Working through a nanobody interface on a staphylococcal late competence protein

A protein face made mostly of beta strands poses an awkward chemical problem. On this one, from a Staphylococcus late competence protein, greasy side chains sit among lysines, arginines and polar backbone groups, and a binder has to cover the former without stranding the latter away from water. The binder here was a 125-residue nanobody, edited by a script. All the structures and outcomes below were computed, and none was tested at the bench.

Target sequence: MKLLFKNIFDKAIHENVTDVHFIPNQNKVKIKFRKKAFLVTVETIETNTYKKLLTYMKYQAGLDVSKHNAAQSGRYAYKLKQLYYLRISTLPLSLGYESCVVRIIPQYFQKQQKFKVSINYSN

Starting nanobody: QVQLVESGGGSVQAGGSLRLSCAASGNISNFKFMGWFRQGPGKEREGVASITIEDRITYYTDSVKGRFTISQDNAKNTIYLQMNSLKPEDTAMYFCAGIYSASDDDDEYGPKHYWGRGTQVTVSS

In silico complex, binder last:
Amino acid sequence: MKLLFKNIFDKAIHENVTDVHFIPNQNKVKIKFRKKAFLVTVETIETNTYKKLLTYMKYQAGLDVSKHNAAQSGRYAYKLKQLYYLRISTLPLSLGYESCVVRIIPQYFQKQQKFKVSINYSN
Amino acid sequence: QVQLVESGGGSVQAGGSLRLSCAASGNISNFKFMGWFRQGPGKEREGVASITIEDRITYYTDSVKGRFTISQDNAKNTIYLQMNSLKPEDTAMYFCAGIYSASDDDDEYGPKHYWGRGTQVTVSS
Repeated sequence: MKLLFKNIFDKAIHENVTDVHFIPNQNKVKIKFRKKAFLVTVETIETNTYKKLLTYMKYQAGLDVSKHNAAQSGRYAYKLKQLYYLRISTLPLSLGYESCVVRIIPQYFQKQQKFKVSINYSN
Repeated sequence: QVQLVESGGGSVQAGGSLRLSCAASGNISNFKFMGWFRQGPGKEREGVASITIEDRITYYTDSVKGRFTISQDNAKNTIYLQMNSLKPEDTAMYFCAGIYSASDDDDEYGPKHYWGRGTQVTVSS
């Protein structure tokens, strides 16, 4: 699951995507990227693959991996060339299905601000 | 801040019908997923019916399939739950909820859950 997560989110970050959406439909899950005003389907994966990926994302964001009928929200600090915060929100749709929306937030503004403040106090 | 307000609950005899409404104070198209959840006495909250706002893909728990229908009216910023052939086991507090993510939100208002306060549905035998 780590490699699948990396393939999806590295592509999203490279393309300056703000949101990644996981939309279950029957035995498949559509992966959509928000590019400006549009959601674009970029990939479709099997539901069983999605359930494993969602468990991985829940674990990384400190969510309860055993709860499928609760709305959950958390944050995953993801390092690529720079640090990104992935704000992960899940909502149960019906028995056995969960939706997931991930917002990608570059932390370089916070890191630049923190570094600027730290230099001032140390100097 | 977005609010979700449910209405249409009440008491009805078994076999009857009710229509629940969930009005959003903001633009419903900024919700990516919305749905109806219920909590019966001494039970955990469970999903009943859900809809993807853009694609209008609907989901139902098995116990309500064929009896309940979720729908949306974007002009009224509202989703509905038509509940037909009601049974006593459908008695619960019904909540509207969704994942909200507007493209113009700052980090504080990113993907968020919003929940209504609920509307009571009581089905007598």

Residues are numbered sequentially along each chain, with no antibody numbering scheme. Each design was made from, and compared with, the best one so far, which I call the reference. Swaps always refer to the nanobody.

1. With K32A/S103Q swapped in, the nanobody ended up a much stronger predicted binder. The starting sequence had not settled into any reliable pose, so there were no earlier contacts to compare. Now Ala32 in CDR1 grazed the target's His21 and Val101, and Gln103 in CDR3 rested against its Lys36. Removing a long, positive lysine may have helped the loop approach a surface that carries Arg34, but the two swaps came together and neither could take the credit alone. This became the reference.

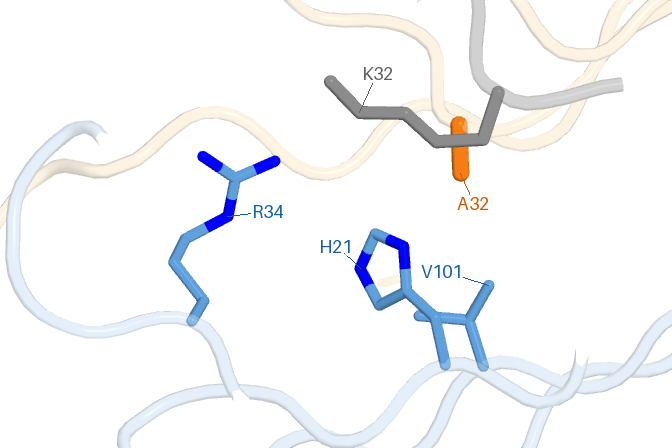
K32A beside the target's His21, Arg34 and Val101, with the old side chain in gray, the new one in orange and target residues in blue. Dashes in these pictures mark polar contacts in a single prediction; the description keeps to bonds found in a majority of the models.

2. Per the model, I99V probably lowered affinity. Ile99 in CDR3 had lain across the target's Ser89, Thr90, Leu91 and Val101, whereas valine reached only the last two. Valine keeps the branched, hydrophobic character but is one carbon shorter, which suggested that reach mattered on this patch. Ile99 stayed.

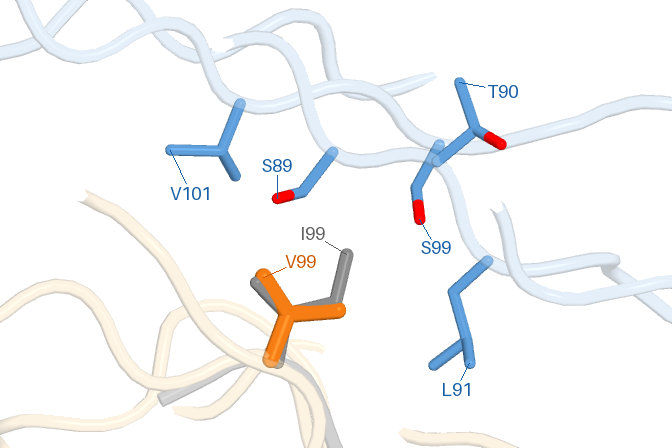
I99V with the target's Ser89, Thr90, Leu91, Ser99 and Val101.

3. Under E54D/Y59T, both in CDR2, predicted binding was impaired. Asp54 kept the contact Glu54 had made with the target's Leu39 and added a salt bridge to its Lys32. Tyr59, however, had covered the target's Pro24 and Leu93 and hydrogen-bonded to the Pro24 backbone, and threonine only brushed those residues. The binder's Thr52 and Ile57 picked up the target's Ile23 and Lys30, respectively, while its His113 lost Ser89. The missing tyrosine looked the likelier cost, though the pair of swaps could not establish that. Neither was kept.

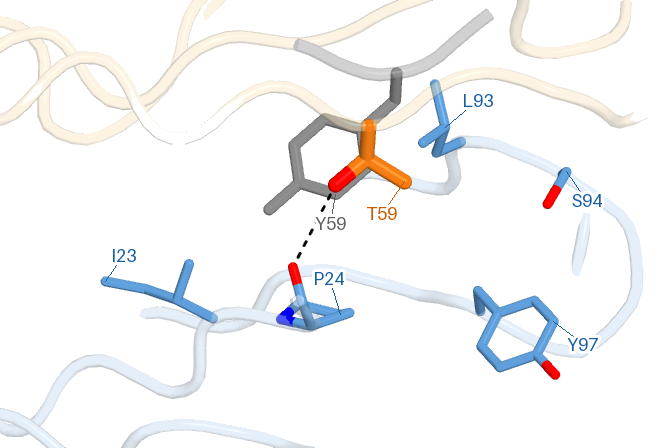
Y59T with the target's Ile23, Pro24, Leu93, Ser94 and Tyr97.

4. The modelled grip of the Y59V variant loosened sharply. Valine still touched the target's Leu93, but both the packing on Pro24 and the hydrogen bond to its backbone disappeared. New contacts from the binder's Ser50, Thr52 and Ile57, to Leu93, Ile23 and Lys30 in that order, did not compensate. Since this swap stood alone, it pointed to the tyrosine itself: a flat ring suits a proline neighbor, and its hydroxyl can reach a backbone group that valine cannot. The reference was unchanged.

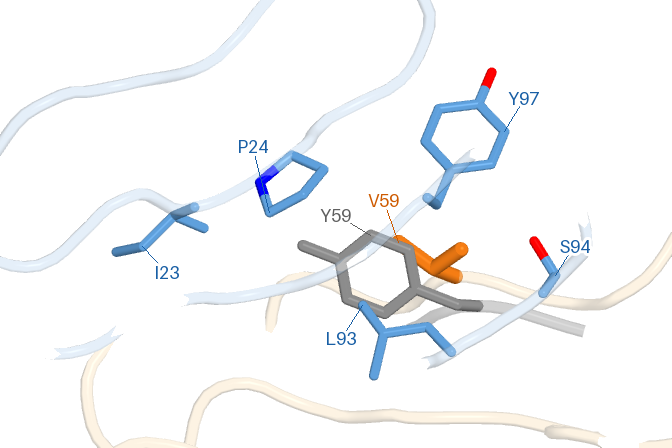
Y59V with the target's Ile23, Pro24, Leu93, Ser94 and Tyr97.

5. Applied to this binder, Q103D was predicted to be beneficial. The CDR3 aspartate lay against the target's Lys36 just as glutamine had, and the binder's Ser101 gained a backbone hydrogen bond to Arg34. No salt bridge appeared at position 103, so the gain may have come from a better-seated loop or from looser attraction to the basic residues nearby. That did not amount to a requirement for an acid. This design became the reference.

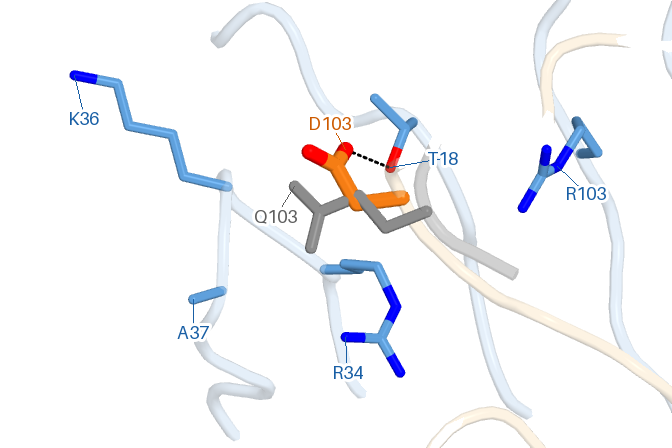
Q103D with the target's Thr18, Arg34, Lys36, Ala37 and Arg103.

6. For D55Y, predicted affinity fell far below the reference. Asp55 in CDR2 had formed a salt bridge with the target's Lys32, and with tyrosine there the model could no longer place the nanobody reliably. The swap removed a charge and added a bulky ring at once, so either could have been responsible. Asp55 was retained.

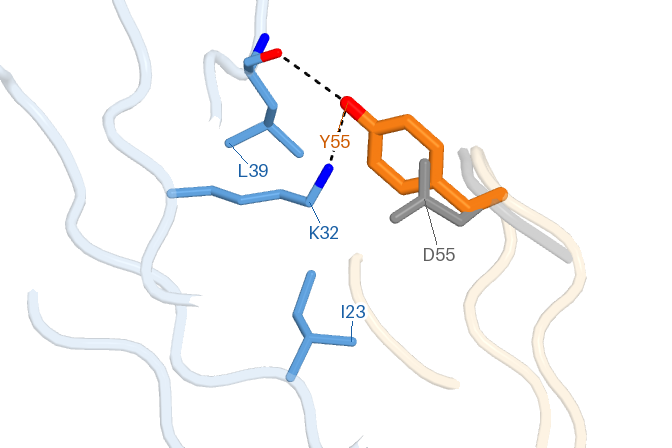
D55Y with the target's Ile23, Lys32 and Leu39.

7. Swapping in F33L/I99A gave a much weaker predicted binder. Phe33 in CDR1 had contacted the target's Ile23, Leu93, Ser99 and Val101, with the binder's Ile99 covering the adjoining stretch around Leu91. Once both were made smaller, no dependable pose remained. Too little side chain was probably left to cover this largely hydrophobic area. Design 2 had already shown sensitivity at position 99, but the share due to Phe33 was unknown. Both swaps were dropped.

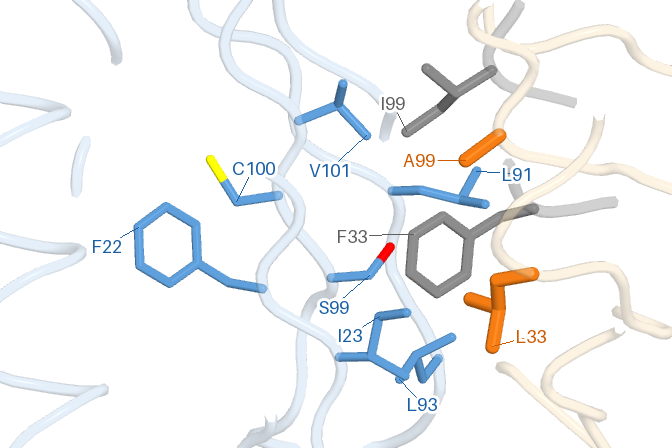
F33L/I99A with the target's Phe22, Ile23, Leu91, Leu93, Ser99, Cys100 and Val101.

8. According to the model, S101D/D103S/K112P probably left affinity about where it was. Ser101 had hydrogen-bonded to the target's Asp19 and His21, and through backbone to Arg34. Asp101 kept a bond to His21 and formed a salt bridge with Arg34, but put its negative charge close to Asp19. Ser103 gave up the Lys36 contact. Pro112 touched the target's Ser73 and Arg87, removing the like-charge pairing between Lys112 and that arginine, and the binder's Glu108 and Gly110 gained backbone hydrogen bonds to Arg103 and Arg87, respectively. Gains and losses across CDR3 may simply have cancelled, and the reference stood.

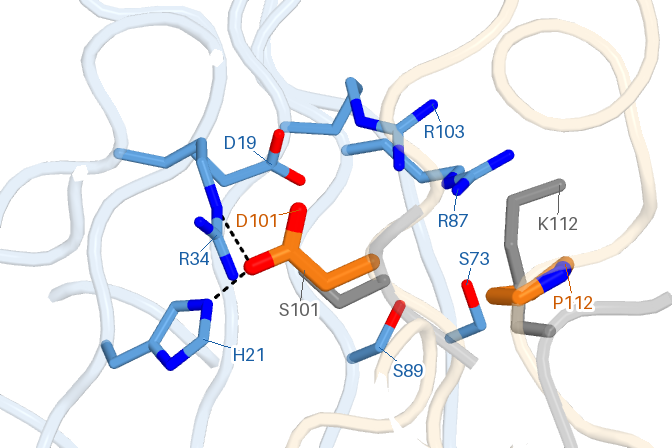
S101D and K112P with the target's Asp19, His21, Arg34, Ser73, Arg87, Ser89 and Arg103.

9. Computed binding under F33G/I99M/D105N was severely impaired. Gly33 gave up the phenylalanine's contacts and only skimmed the target's Leu91. Met99 kept all of the isoleucine's partners and also reached the target's Ser99 and Cys100, while Asn105 lost the faint contact Asp105 had with Arg103. The binder's Phe37 and Ser50 found new contacts, but its Tyr59 came off Pro24, Asp62 came off Leu95, and Ser101 lost its bond to Asp19. My reading was that a flexible methionine could not make up for the missing ring, although no single swap was isolated. None was carried forward.

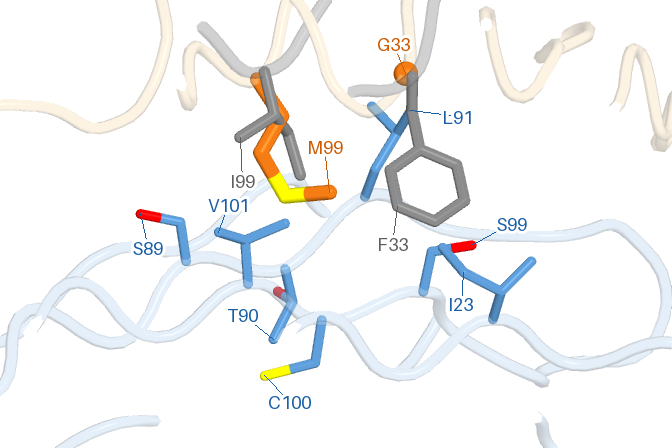
I99M and F33G with the target's Ile23, Ser89, Thr90, Leu91, Ser99, Cys100 and Val101.

10. The S101A/H113A variant's predicted hold on the target slackened greatly. Ala101 lost the serine's hydrogen bonds and made only glancing contacts. His113, late in CDR3, had packed against the target's Ala71, Gln72, Ser89 and Leu91 and hydrogen-bonded to the Thr90 backbone, whereas alanine just brushed Ala71 and Leu91. The binder's Trp115 gained a contact with Ala71, to little apparent effect. Two polar anchors had gone at once, so the damage could not be divided between them. The reference stayed.

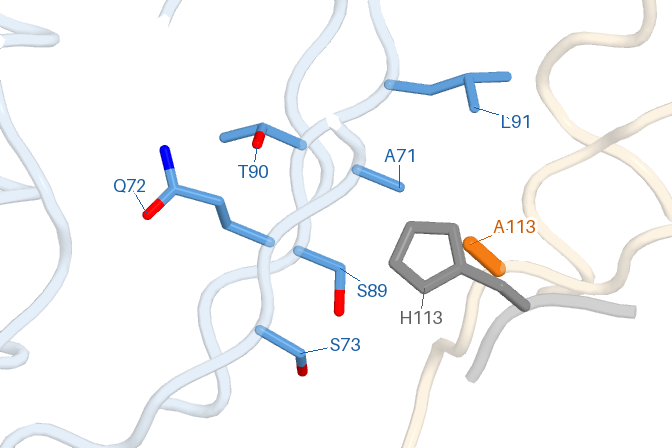
H113A with the target's Ala71, Gln72, Ser73, Ser89, Thr90 and Leu91.

11. S50N was expected to be detrimental to binding. At the start of CDR2, asparagine kept the serine's contact with the target's Leu93 and added a hydrogen bond to the Ser94 backbone. Meanwhile the binder's Ser101 lost its bond to His21. The larger side chain may have shifted the nanobody enough to trade one bond for another, a reminder to look beyond the edited residue. Ser50 was kept.

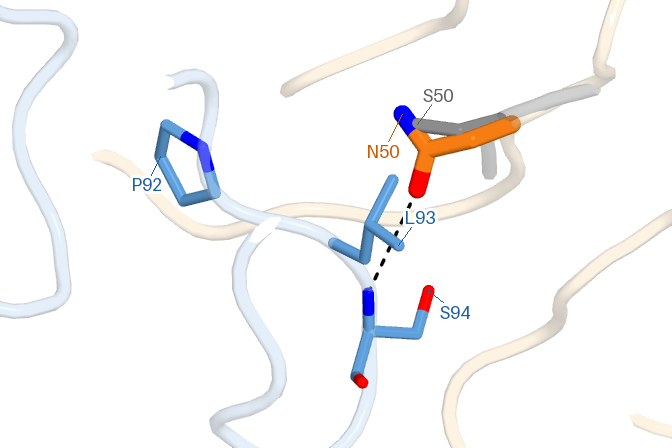
S50N with the target's Pro92, Leu93 and Ser94.

12. With E54M, modelled affinity was diminished relative to the reference. Methionine lay against the target's Leu39 just as glutamate had, so the contacts did not explain the result. Offering a leucine a greasier partner evidently was not enough, and the swap was discarded.

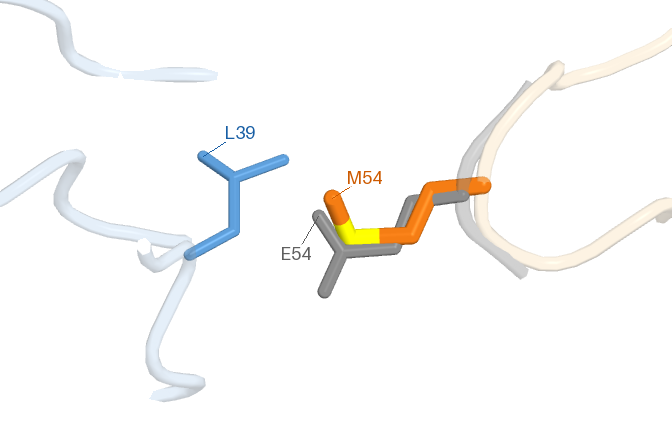
E54M with the target's Leu39.

13. Once S101G/D103Q/D104V was swapped in, the nanobody ended up a stronger predicted binder. Gly101 made backbone hydrogen bonds with the target's His21 and Arg34, though the serine's bond to Asp19 was gone. Position 103 moved from the target's Lys36 to its Thr18, and the binder's Ala102 settled against Arg34. Val104, like the aspartate before it, had no lasting contact. On the debit side, the binder's Lys112 came near the target's Arg103, and its Asp62 left Leu95. Glycine may have let CDR3 lie closer to the strands, but all three swaps shared the result, which reversed the Q103D swap of design 5 in a new context. This became the reference.

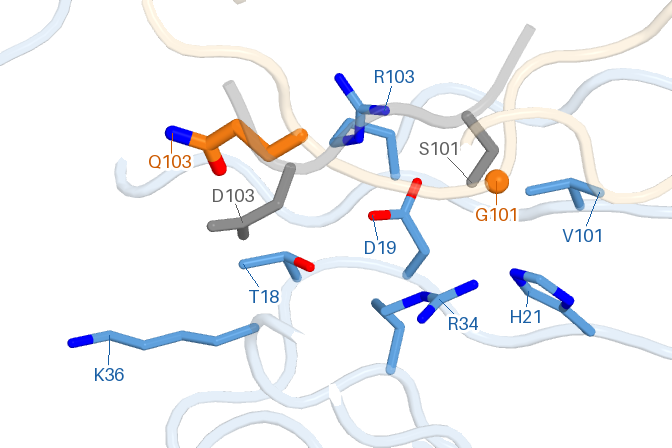
S101G and D103Q with the target's Thr18, Asp19, His21, Arg34, Lys36, Val101 and Arg103.

14. The model indicated that G101E probably reduced affinity. Glutamate looked well connected, with a salt bridge to the target's Arg34, a hydrogen bond to His21 and a backbone bond to Arg103. But it sat near the like-charged Asp19 and replaced glycine's backbone bonds. The binder's Ala32 also lost His21, and its Ala102 lost both the packing on Arg34 and a backbone bond to Arg103. Because Asp101 had been tolerated among other swaps in design 8, crowding seemed at least as plausible a cause as charge. Gly101 stayed.

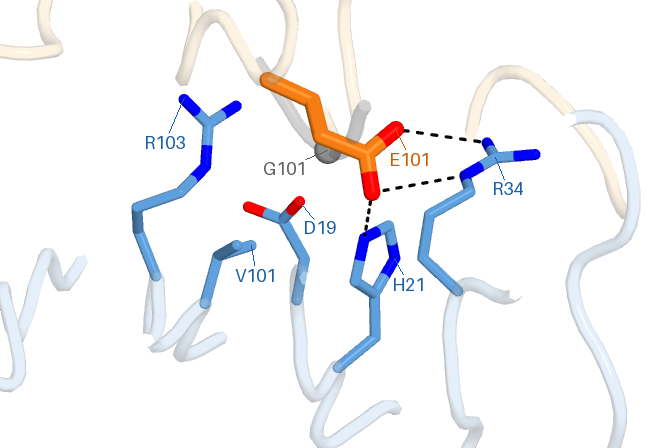
G101E with the target's Asp19, His21, Arg34, Val101 and Arg103.

15. Under Y59V, now on the newer reference, predicted binding was impaired, though less drastically than in design 4. Valine again kept the target's Leu93 while losing the Pro24 packing and backbone hydrogen bond, and the binder's Gln103 also slipped off Thr18. The same loss in two backgrounds strengthened the case for tyrosine, which was retained.

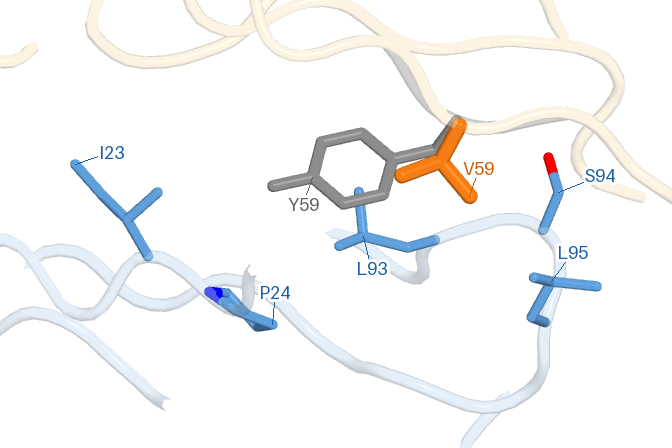
Y59V with the target's Ile23, Pro24, Leu93, Ser94 and Leu95.

The best design overall was number 13, carrying K32A/S101G/S103Q/D104V relative to the start. It had a confidently modelled interface and far better predicted binding than the starting nanobody.

Final nanobody: QVQLVESGGGSVQAGGSLRLSCAASGNISNFAFMGWFRQGPGKEREGVASITIEDRITYYTDSVKGRFTISQDNAKNTIYLQMNSLKPEDTAMYFCAGIYGAQVDDDEYGPKHYWGRGTQVTVSS

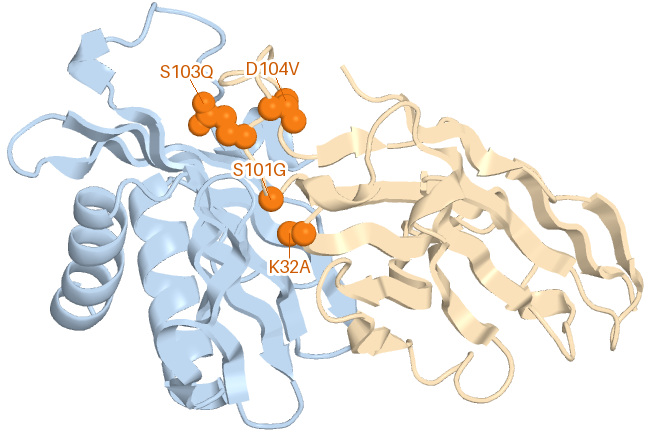
The whole final complex, with the target in pale blue, the nanobody in pale orange and the side chains that differ from the start as orange spheres.

So what did this target want? The predictions favored substantial hydrophobic side chains over its Ile23, Leu91 and Val101, supplied by the binder's Phe33 and Ile99, with framework Phe37 against Leu91 and Pro92. Around that core they favored Tyr59 for the ring and hydrogen bond at the target's Pro24, Asp55 opposite its Lys32, and His113 along its Ser89 and Thr90. Ile99, Tyr59 and Asp55 were each supported by single swaps, while Phe33 and His113 were changed only in combinations.

Near the target's His21 and Arg34, the best predicted arrangement had small residues, the binder's Ala32, Gly101 and Ala102, with backbone doing the hydrogen bonding. Position 103 depended on its neighbors. The predictions argued against shrinking the hydrophobic core, removing the ring at 59, or putting tyrosine at 55, methionine at 54, asparagine at 50 or glutamate at 101. They also counseled against judging a swap by its new salt bridge or hydrogen bond alone, since several designs gained one and still lost predicted affinity.